A methionine on a helix of the target, the alphaproteobacterial 30S ribosomal protein S21, offers its flexible, nonpolar side chain to a nanobody, with a tyrosine one turn before it and a leucine one turn after. All structures and outcomes described here are computed predictions, not measurements.

Target sequence: MSIVFKQDPYTIAMVMDLVKAEKKKALSMREWKHRLAGYGYAIKDTDQGMVLETLPHRVAICTLPEQLSH

Starting nanobody: EVQLVESGGGVVQPGGSLRLSCAASGFTSEFYVYYWYRQAAGIERELIASISRGGTTNYADSVKGRFTISRDNSENTMYLQMNSLRAEDTGLYYCVKRELERRRGGLPGYTDHWGQGTLVTVSS

A model of the two together, with the target as the first chain:
């Protein structure tokens, strides 16, 4: 098992593909968050935008592009 | 299980070109990234290029402008176009596919699948 939490841009690109694909499948923000949790990720709303986090410890990975925020 | 087979390595003169291929077979995840690594004798393995399923590419400074990573429409074969080859590009080139996994032990994770490598020799 490799540690995914260390801001690896190559792995982040893969995870962003997941985030985008699951958003297209989801009918709501709640469903989108549920789908991401199945892979071990969460989204946190902040004043600076939405932040992608790893579960269960909610370690921040990156900020999501604006076009993914509703 | 995912299997990767590299091909296209060989002997080439400085300034020449080669195109490496990496054919993937077996059961795969929906989300992944392909890497090329290379290793010369006595040197640590170097990550030189990557491409995600979504098409995002990254390159090491040592190969930027000379190497291009790509994949075919089927997404089963990944390529590395190597131009303007130099002696320091000599080494064993590995294709790696990193696949995203569902939660395991409460943590997100991934699995790496490695090919056996294809040798590139740049010499006159």
């Amino acid at each position: 098992m490799s540690i995914v939490f260390k801001q690896d841009p190559y792995t982040i690109a893969m995870v962003m593909d997941l985030v985008k694909a699951e958003k297209k499948k989801a009918l709501s923000m709640r469903e989108w968050k549920h789908r991401l949790a199945g892979y071990g990720y969460a989204i946190k709303d902040t004043d600076q935008g939405m932040v992608l986090e790893t579960l269960p410890h909610r370690v921040a990975i990156c900020t999501l592009p604006e076009q993914l925020s509703h | 299980e995912v299997q990767l087979v590299e091909s296209g390595g060989g002997v080439v003169q400085p300034g020449g070109s080669l195109r490496l291929s990496c054919a993937a077979s077996g059961f795969t995840s929906e989300f992944y990234v392909y890497y090329w690594y290379r290793q010369a004798a006595g040197i640590e393995r170097e990550l030189i290029a990557s491409i995600s399923r979504g098409g995002t590419t990254n390159y090491a400074d040592s190969v930027k402008g000379r190497f291009t990573i790509s994949r075919d429409n089927s997404e089963n074969t990944m390529y590395l176009q190597m131009n303007s080859l130099r002696a320091e590009d000599t080494g064993l080139y590995y294709c790696v596919k990193r696949e995203l996994e569902r939660r395991r032990g409460g943590l997100p994770g991934y699995t790496d699948h490695w090919g056996q490598g294809t040798l590139v020799t740049v010499s006159s």

Numbering is sequential along each chain and follows no antibody scheme. The methionine is M14, between Y10 and L18. At the start, the nanobody's binding loops CDR1 and CDR2 lie against this helix, while the long CDR3 also reaches the target's N-terminal loop and the region around Y39.

The first variant carries E99M, replacing a CDR3 glutamate that only grazes target M14. It should bind about as well as the starting design, so the change is not kept. The methionine also just grazes M14. Elsewhere, binder F31 gains contact with target Y39, while binder R103 loses its packing against Y39 and G40.

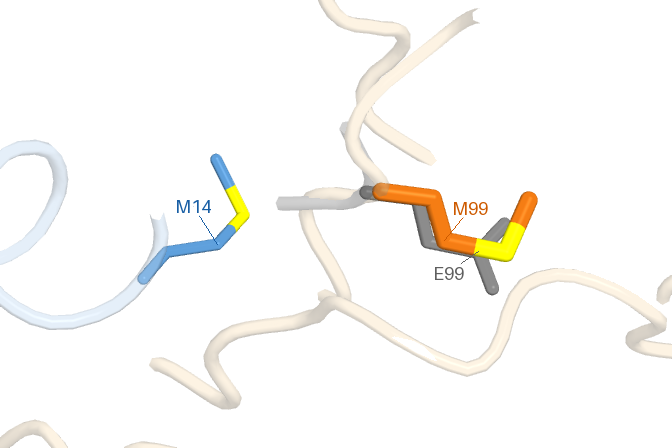
E99M beside target M14, with the old side chain in gray, the new one in orange and the target in blue. These views use one predicted model apiece and draw its polar contacts as dashes; only those that persist from model to model count as bonds in the text.

R103P replaces a CDR3 arginine that lies against target Y39 and G40 and shares a backbone hydrogen bond with G38. Judged against the starting design, it confers improved predicted binding, and this variant becomes the best design so far. The pose shifts, seating the proline on target G40, Y41 and T54. Binder R102 now hydrogen-bonds to the G38 backbone and binder G106 to T54, although binder E30 loses its salt bridge to target K25. Proline restricts the backbone and may favor a loop shape that fits this patch.

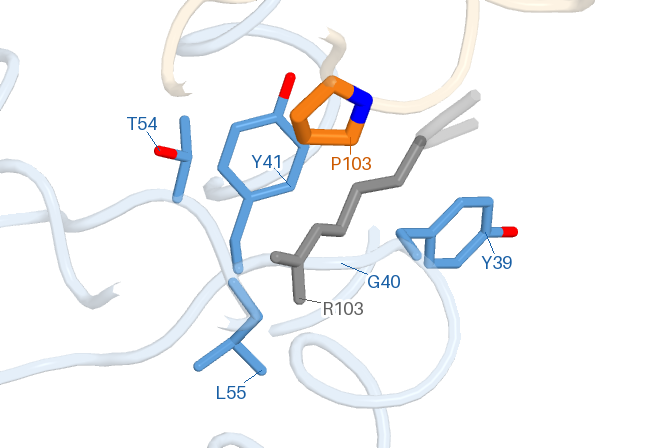
R103P near target G40, Y41 and T54, with the old binder laid onto the new pose.

P108D puts aspartate in place of a CDR3 proline that rests on target T11, V15 and I61. Predicted engagement falls sharply relative to the best design so far, and the proline stays. No reliable pose emerges, but a charge is probably costly to bury on this largely nonpolar patch.

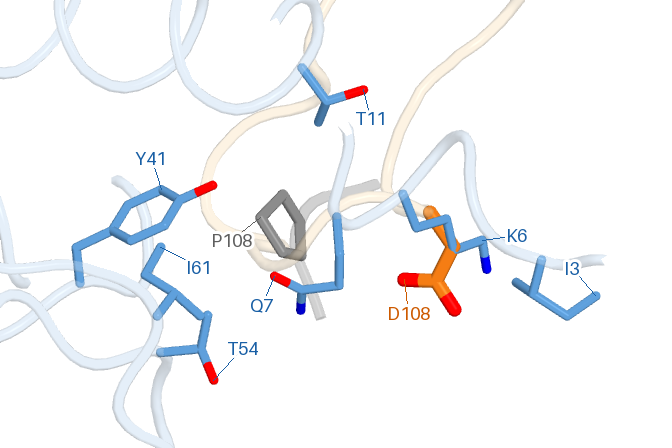
P108D near target T11, Y41 and I61, with the variant laid onto the earlier design's pose.

R98W exchanges the CDR3 arginine that forms a salt bridge with target D8 and leans on M14. Expected affinity is far lower, and the change is dropped. The variant cannot be placed with confidence. Tryptophan could in principle pack against methionine, but it cannot pair with the charge of D8, and its rigid rings may not fit.

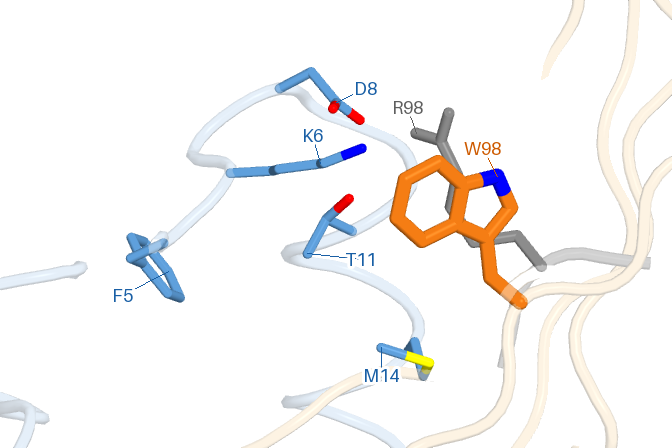
R98W with target D8, T11 and M14.

Y110P alters a CDR3 tyrosine that, in the best design so far, only brushes target T11 and M14. This variant should bind much less tightly, so the tyrosine remains. There is no dependable pose, and such light contacts do not explain the loss. Proline removes both the aromatic ring and the backbone NH, either of which might help the loop hold its shape.

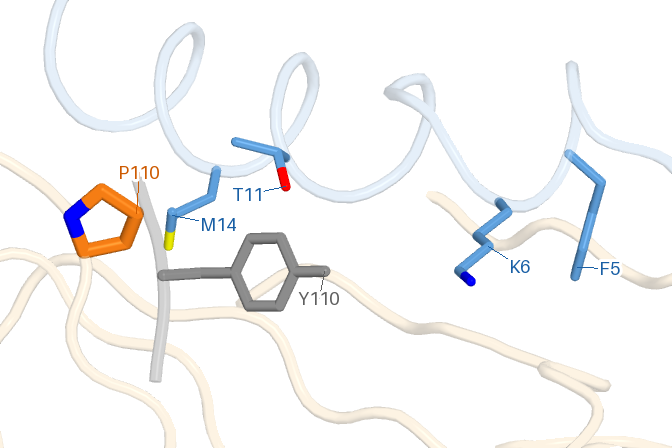
Y110P with target F5, K6, T11 and M14.

Y35F removes the hydroxyl from a CDR1 tyrosine that sits against target Y10. The change confers improved predicted binding and joins R103P in the best design so far. The ring still meets Y10, though binder N58 no longer does. In CDR3, R102 gains contact with target Y39, R104 with target F5, and Y110 forms a backbone hydrogen bond with target V4. A less polar ring may settle more easily beside Y10, letting the rest of the interface adjust.

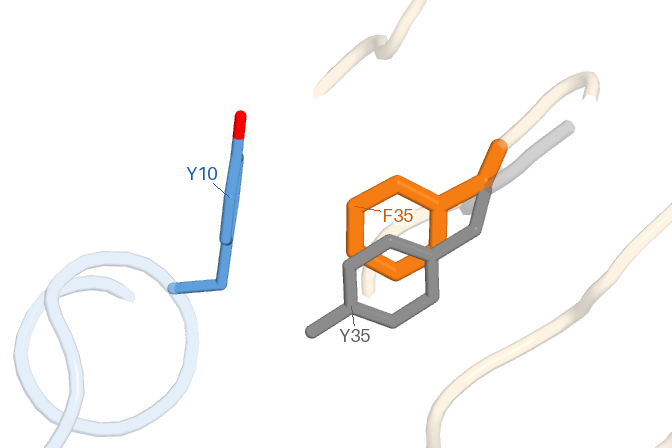
Y35F beside target Y10.

L100R replaces the CDR3 leucine nestled against target M14, V15 and L18. Modelled engagement is greatly reduced, and leucine is retained. With no trustworthy pose to inspect, the likely reason comes from chemistry: these hydrophobic helix residues offer nothing to compensate for stripping water from a charged arginine.

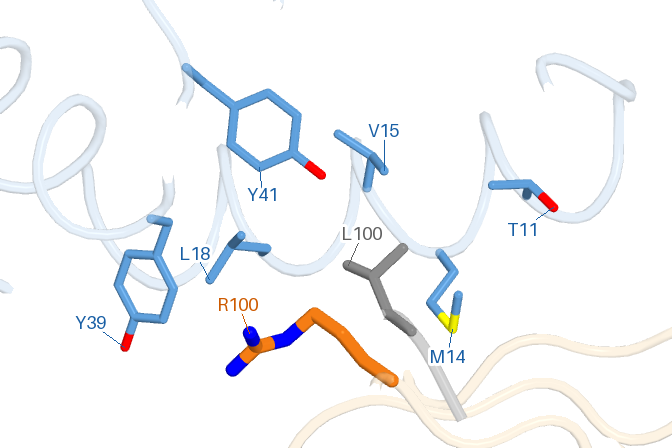
L100R with target M14, V15 and L18.

The next variant adds E99M to the design carrying R103P and Y35F, where the glutamate still hardly reaches target M14. Predicted affinity is higher, making this the best design so far. The methionine remains at the edge of M14, but binder P108 gains contact with target Q7 and binder T111 with target I3, while binder Y110 leaves target K6. Since the same change was neutral earlier, its benefit probably is indirect and depends on how the intervening changes arranged CDR3.

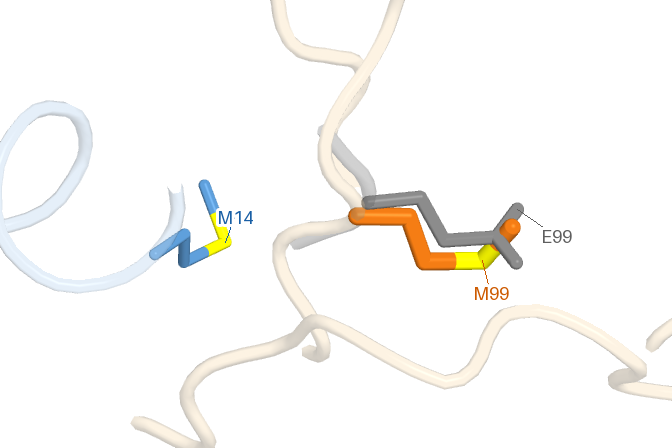
E99M beside target M14.

Y110L replaces the binder tyrosine that now lies against target V4 and T11 and pairs its backbone with that of V4. The variant should bind far less tightly than the best design so far and is set aside. Its pose is uncertain. Leucine, unlike proline, keeps the backbone NH, so the two results together suggest that the tyrosine side chain itself matters.

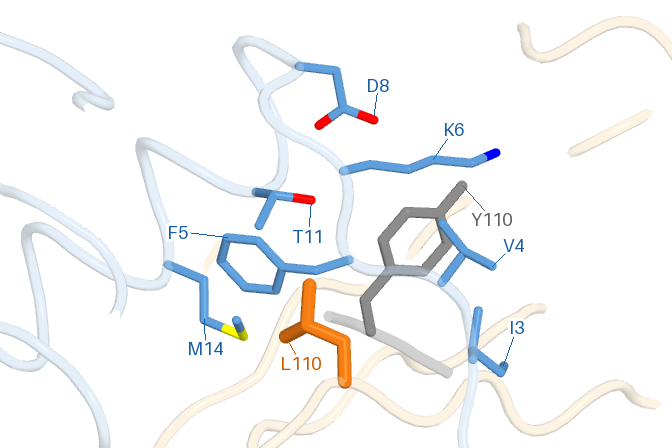
Y110L with target V4, F5, K6 and T11.

F35K puts lysine in place of the CDR1 ring that meets target Y10. It confers diminished predicted binding, so phenylalanine stays. Lysine still touches Y10, and binder R98 gains a hydrogen bond to target T11, but CDR3 loses contacts with target I3, F5 and K6. Phenylalanine has outperformed both tyrosine and lysine, which suggests a preference for a nonpolar partner beside Y10.

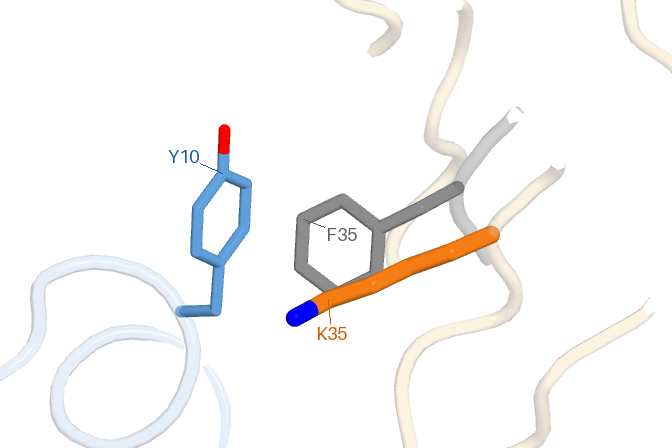
F35K beside target Y10.

L107Y enlarges the CDR3 leucine that rests against target F5. Computed engagement is much reduced, and the change is not kept. The pose shifts, with the tyrosine meeting target M1, S2, P56 and H57 and hydrogen-bonding to H57. Meanwhile, binder R102 loses its bond to target G38, and binder P103 leaves target G40. The new contacts seem to come at the expense of the loop's earlier fit.

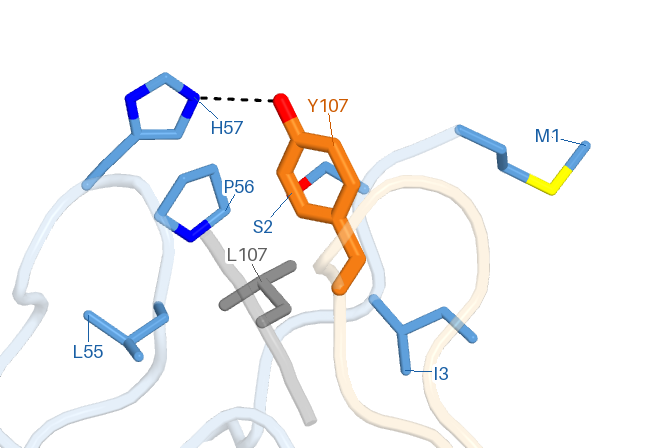
L107Y near target M1, S2, P56 and H57, with the old binder laid onto the new pose.

L107P swaps the same leucine, the partner of target F5, for proline. Expected affinity is lower than for the best design so far, which keeps its leucine. The proline merely skims target T54, binder R104 also loses F5, and binder P108 loses its backbone bond to target K6. Neither replacement at position 107 holds on to F5, so leucine's size and shape probably suit that ring.

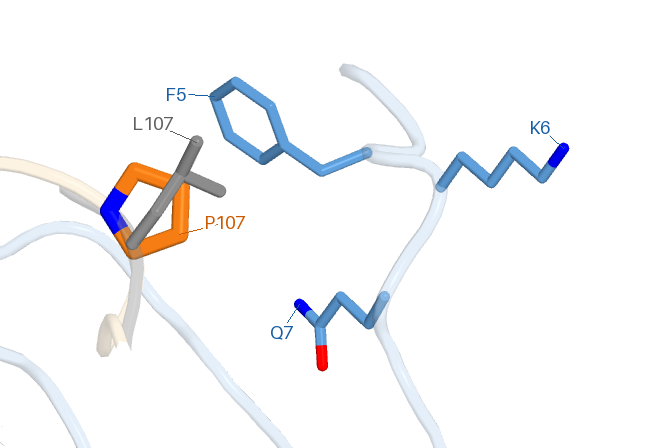
L107P with target F5, K6 and Q7.

T111Y replaces a small CDR3 threonine in contact with target I3. This variant should bind much less tightly, and threonine is retained. No convincing pose is found. One possibility is that the large ring crowds the target's N-terminal segment where it runs alongside CDR3.

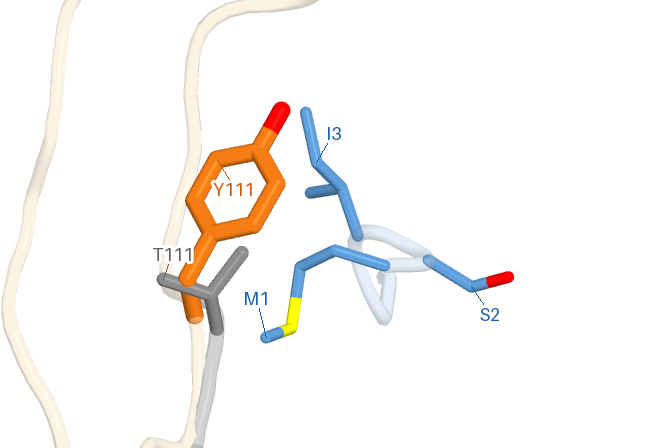
T111Y near target M1, S2 and I3, with the variant laid onto the earlier design's pose.

D112Y changes a CDR3 aspartate that has no consistent contact with the target. Judged against the best design so far, it confers weaker predicted binding and is dropped. The tyrosine finds no steady partner either. Hydrogen bonds to target D17 and T11 appear elsewhere, but binder E101, R102 and R104 lose their packing against target I3, Y39 and F5, respectively. The aspartate may help position the loop from a distance.

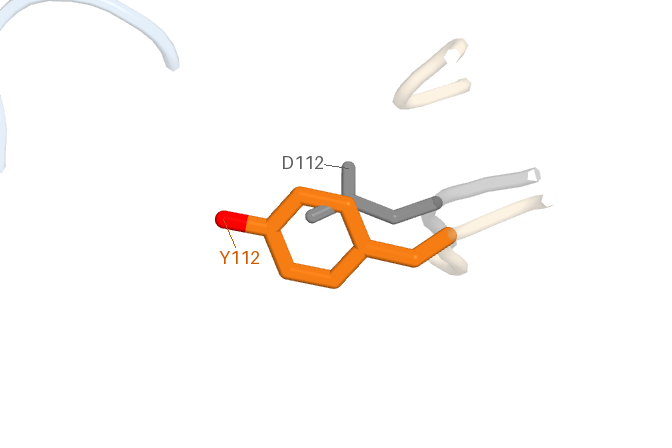
D112Y, with no target residue close enough to be drawn.

Y32K replaces a CDR1 tyrosine that makes only glancing contact with target M14. Predicted engagement is greatly reduced, so tyrosine stays. Lysine touches M14 just as lightly, which leaves the loss unexplained locally. However, binder E101 loses target I3, and binder P108 loses its K6 backbone bond and T11 contact, hinting that the ring supports CDR3.

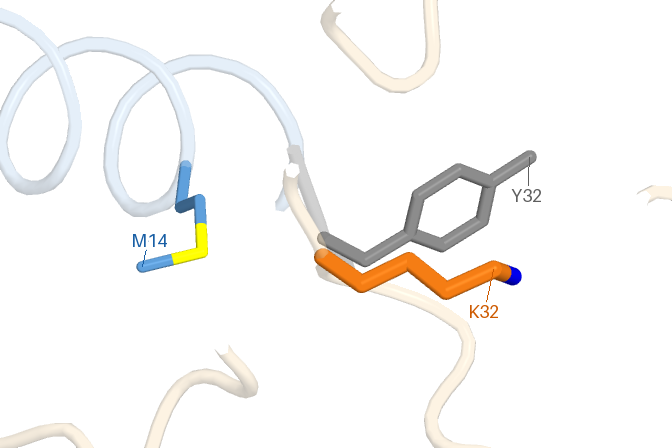
Y32K beside target M14.

L100F substitutes an aromatic ring for the binder leucine on target M14, V15 and L18. Modelled affinity is far lower, and the change is not kept. The pose shifts, and phenylalanine lies against target Y10, T11 and M14 instead. Binder F31 loses target D17 and A21, and binder V33 loses M14. Taken with L100R, this suggests that the site needs leucine's compact shape as well as its nonpolar character.

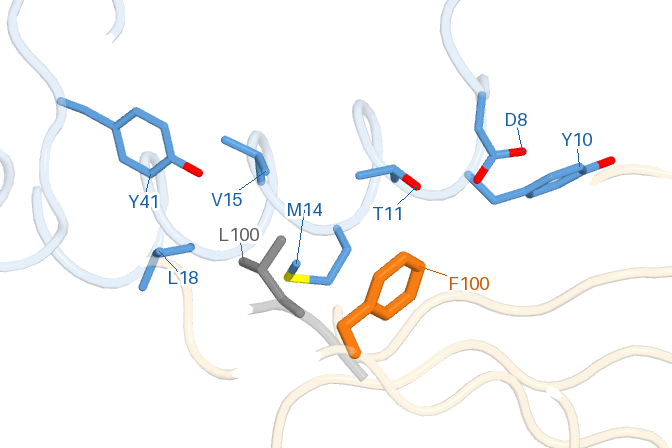
L100F with target Y10, T11, M14, V15 and L18.

The best design overall carries Y35F, E99M and R103P. It is predicted to bind far better than the starting nanobody, and its interface is modelled with confidence.

Final nanobody: EVQLVESGGGVVQPGGSLRLSCAASGFTSEFYVYFWYRQAAGIERELIASISRGGTTNYADSVKGRFTISRDNSENTMYLQMNSLRAEDTGLYYCVKRMLERPRGGLPGYTDHWGQGTLVTVSS

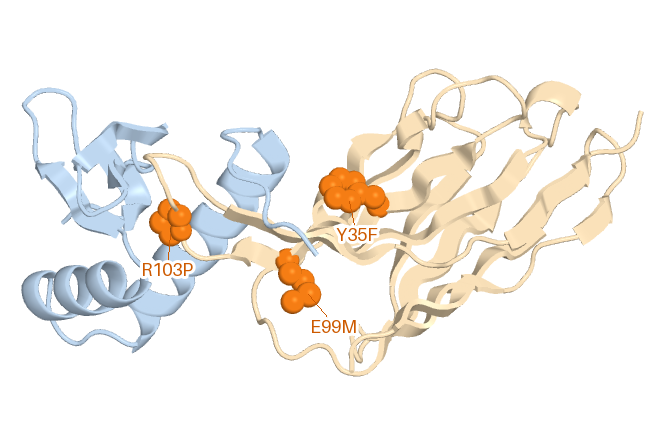
The final complex, with the target in pale blue, the binder in pale orange and side chains that differ from the start as orange spheres.

The predictions favor a binder that covers the target helix with well-fitted nonpolar side chains: phenylalanine at 35 against Y10, leucine at 100 against M14, V15 and L18, and proline at 108 against T11, V15 and nearby I61. Arginine at 98 supplies a charge to pair with target D8. Binder F31 and V33 also cover the helix, though neither is varied here.

They also favor a CDR3 that follows the target's N-terminal loop, with leucine at 107 on F5, tyrosine at 110 on V4, threonine at 111 on I3, and backbone hydrogen bonds to V4 and K6. Proline at 103 suits the patch formed by target G40, Y41 and T54. Binder Y32 and D112 are worth keeping despite little or no direct contact, and methionine at 99 helps once F35 and P103 are present. The changes to avoid are those that put charge on the nonpolar patches, introduce aromatic bulk at 98, 100, 107 or 111, or place proline at 107 or 110.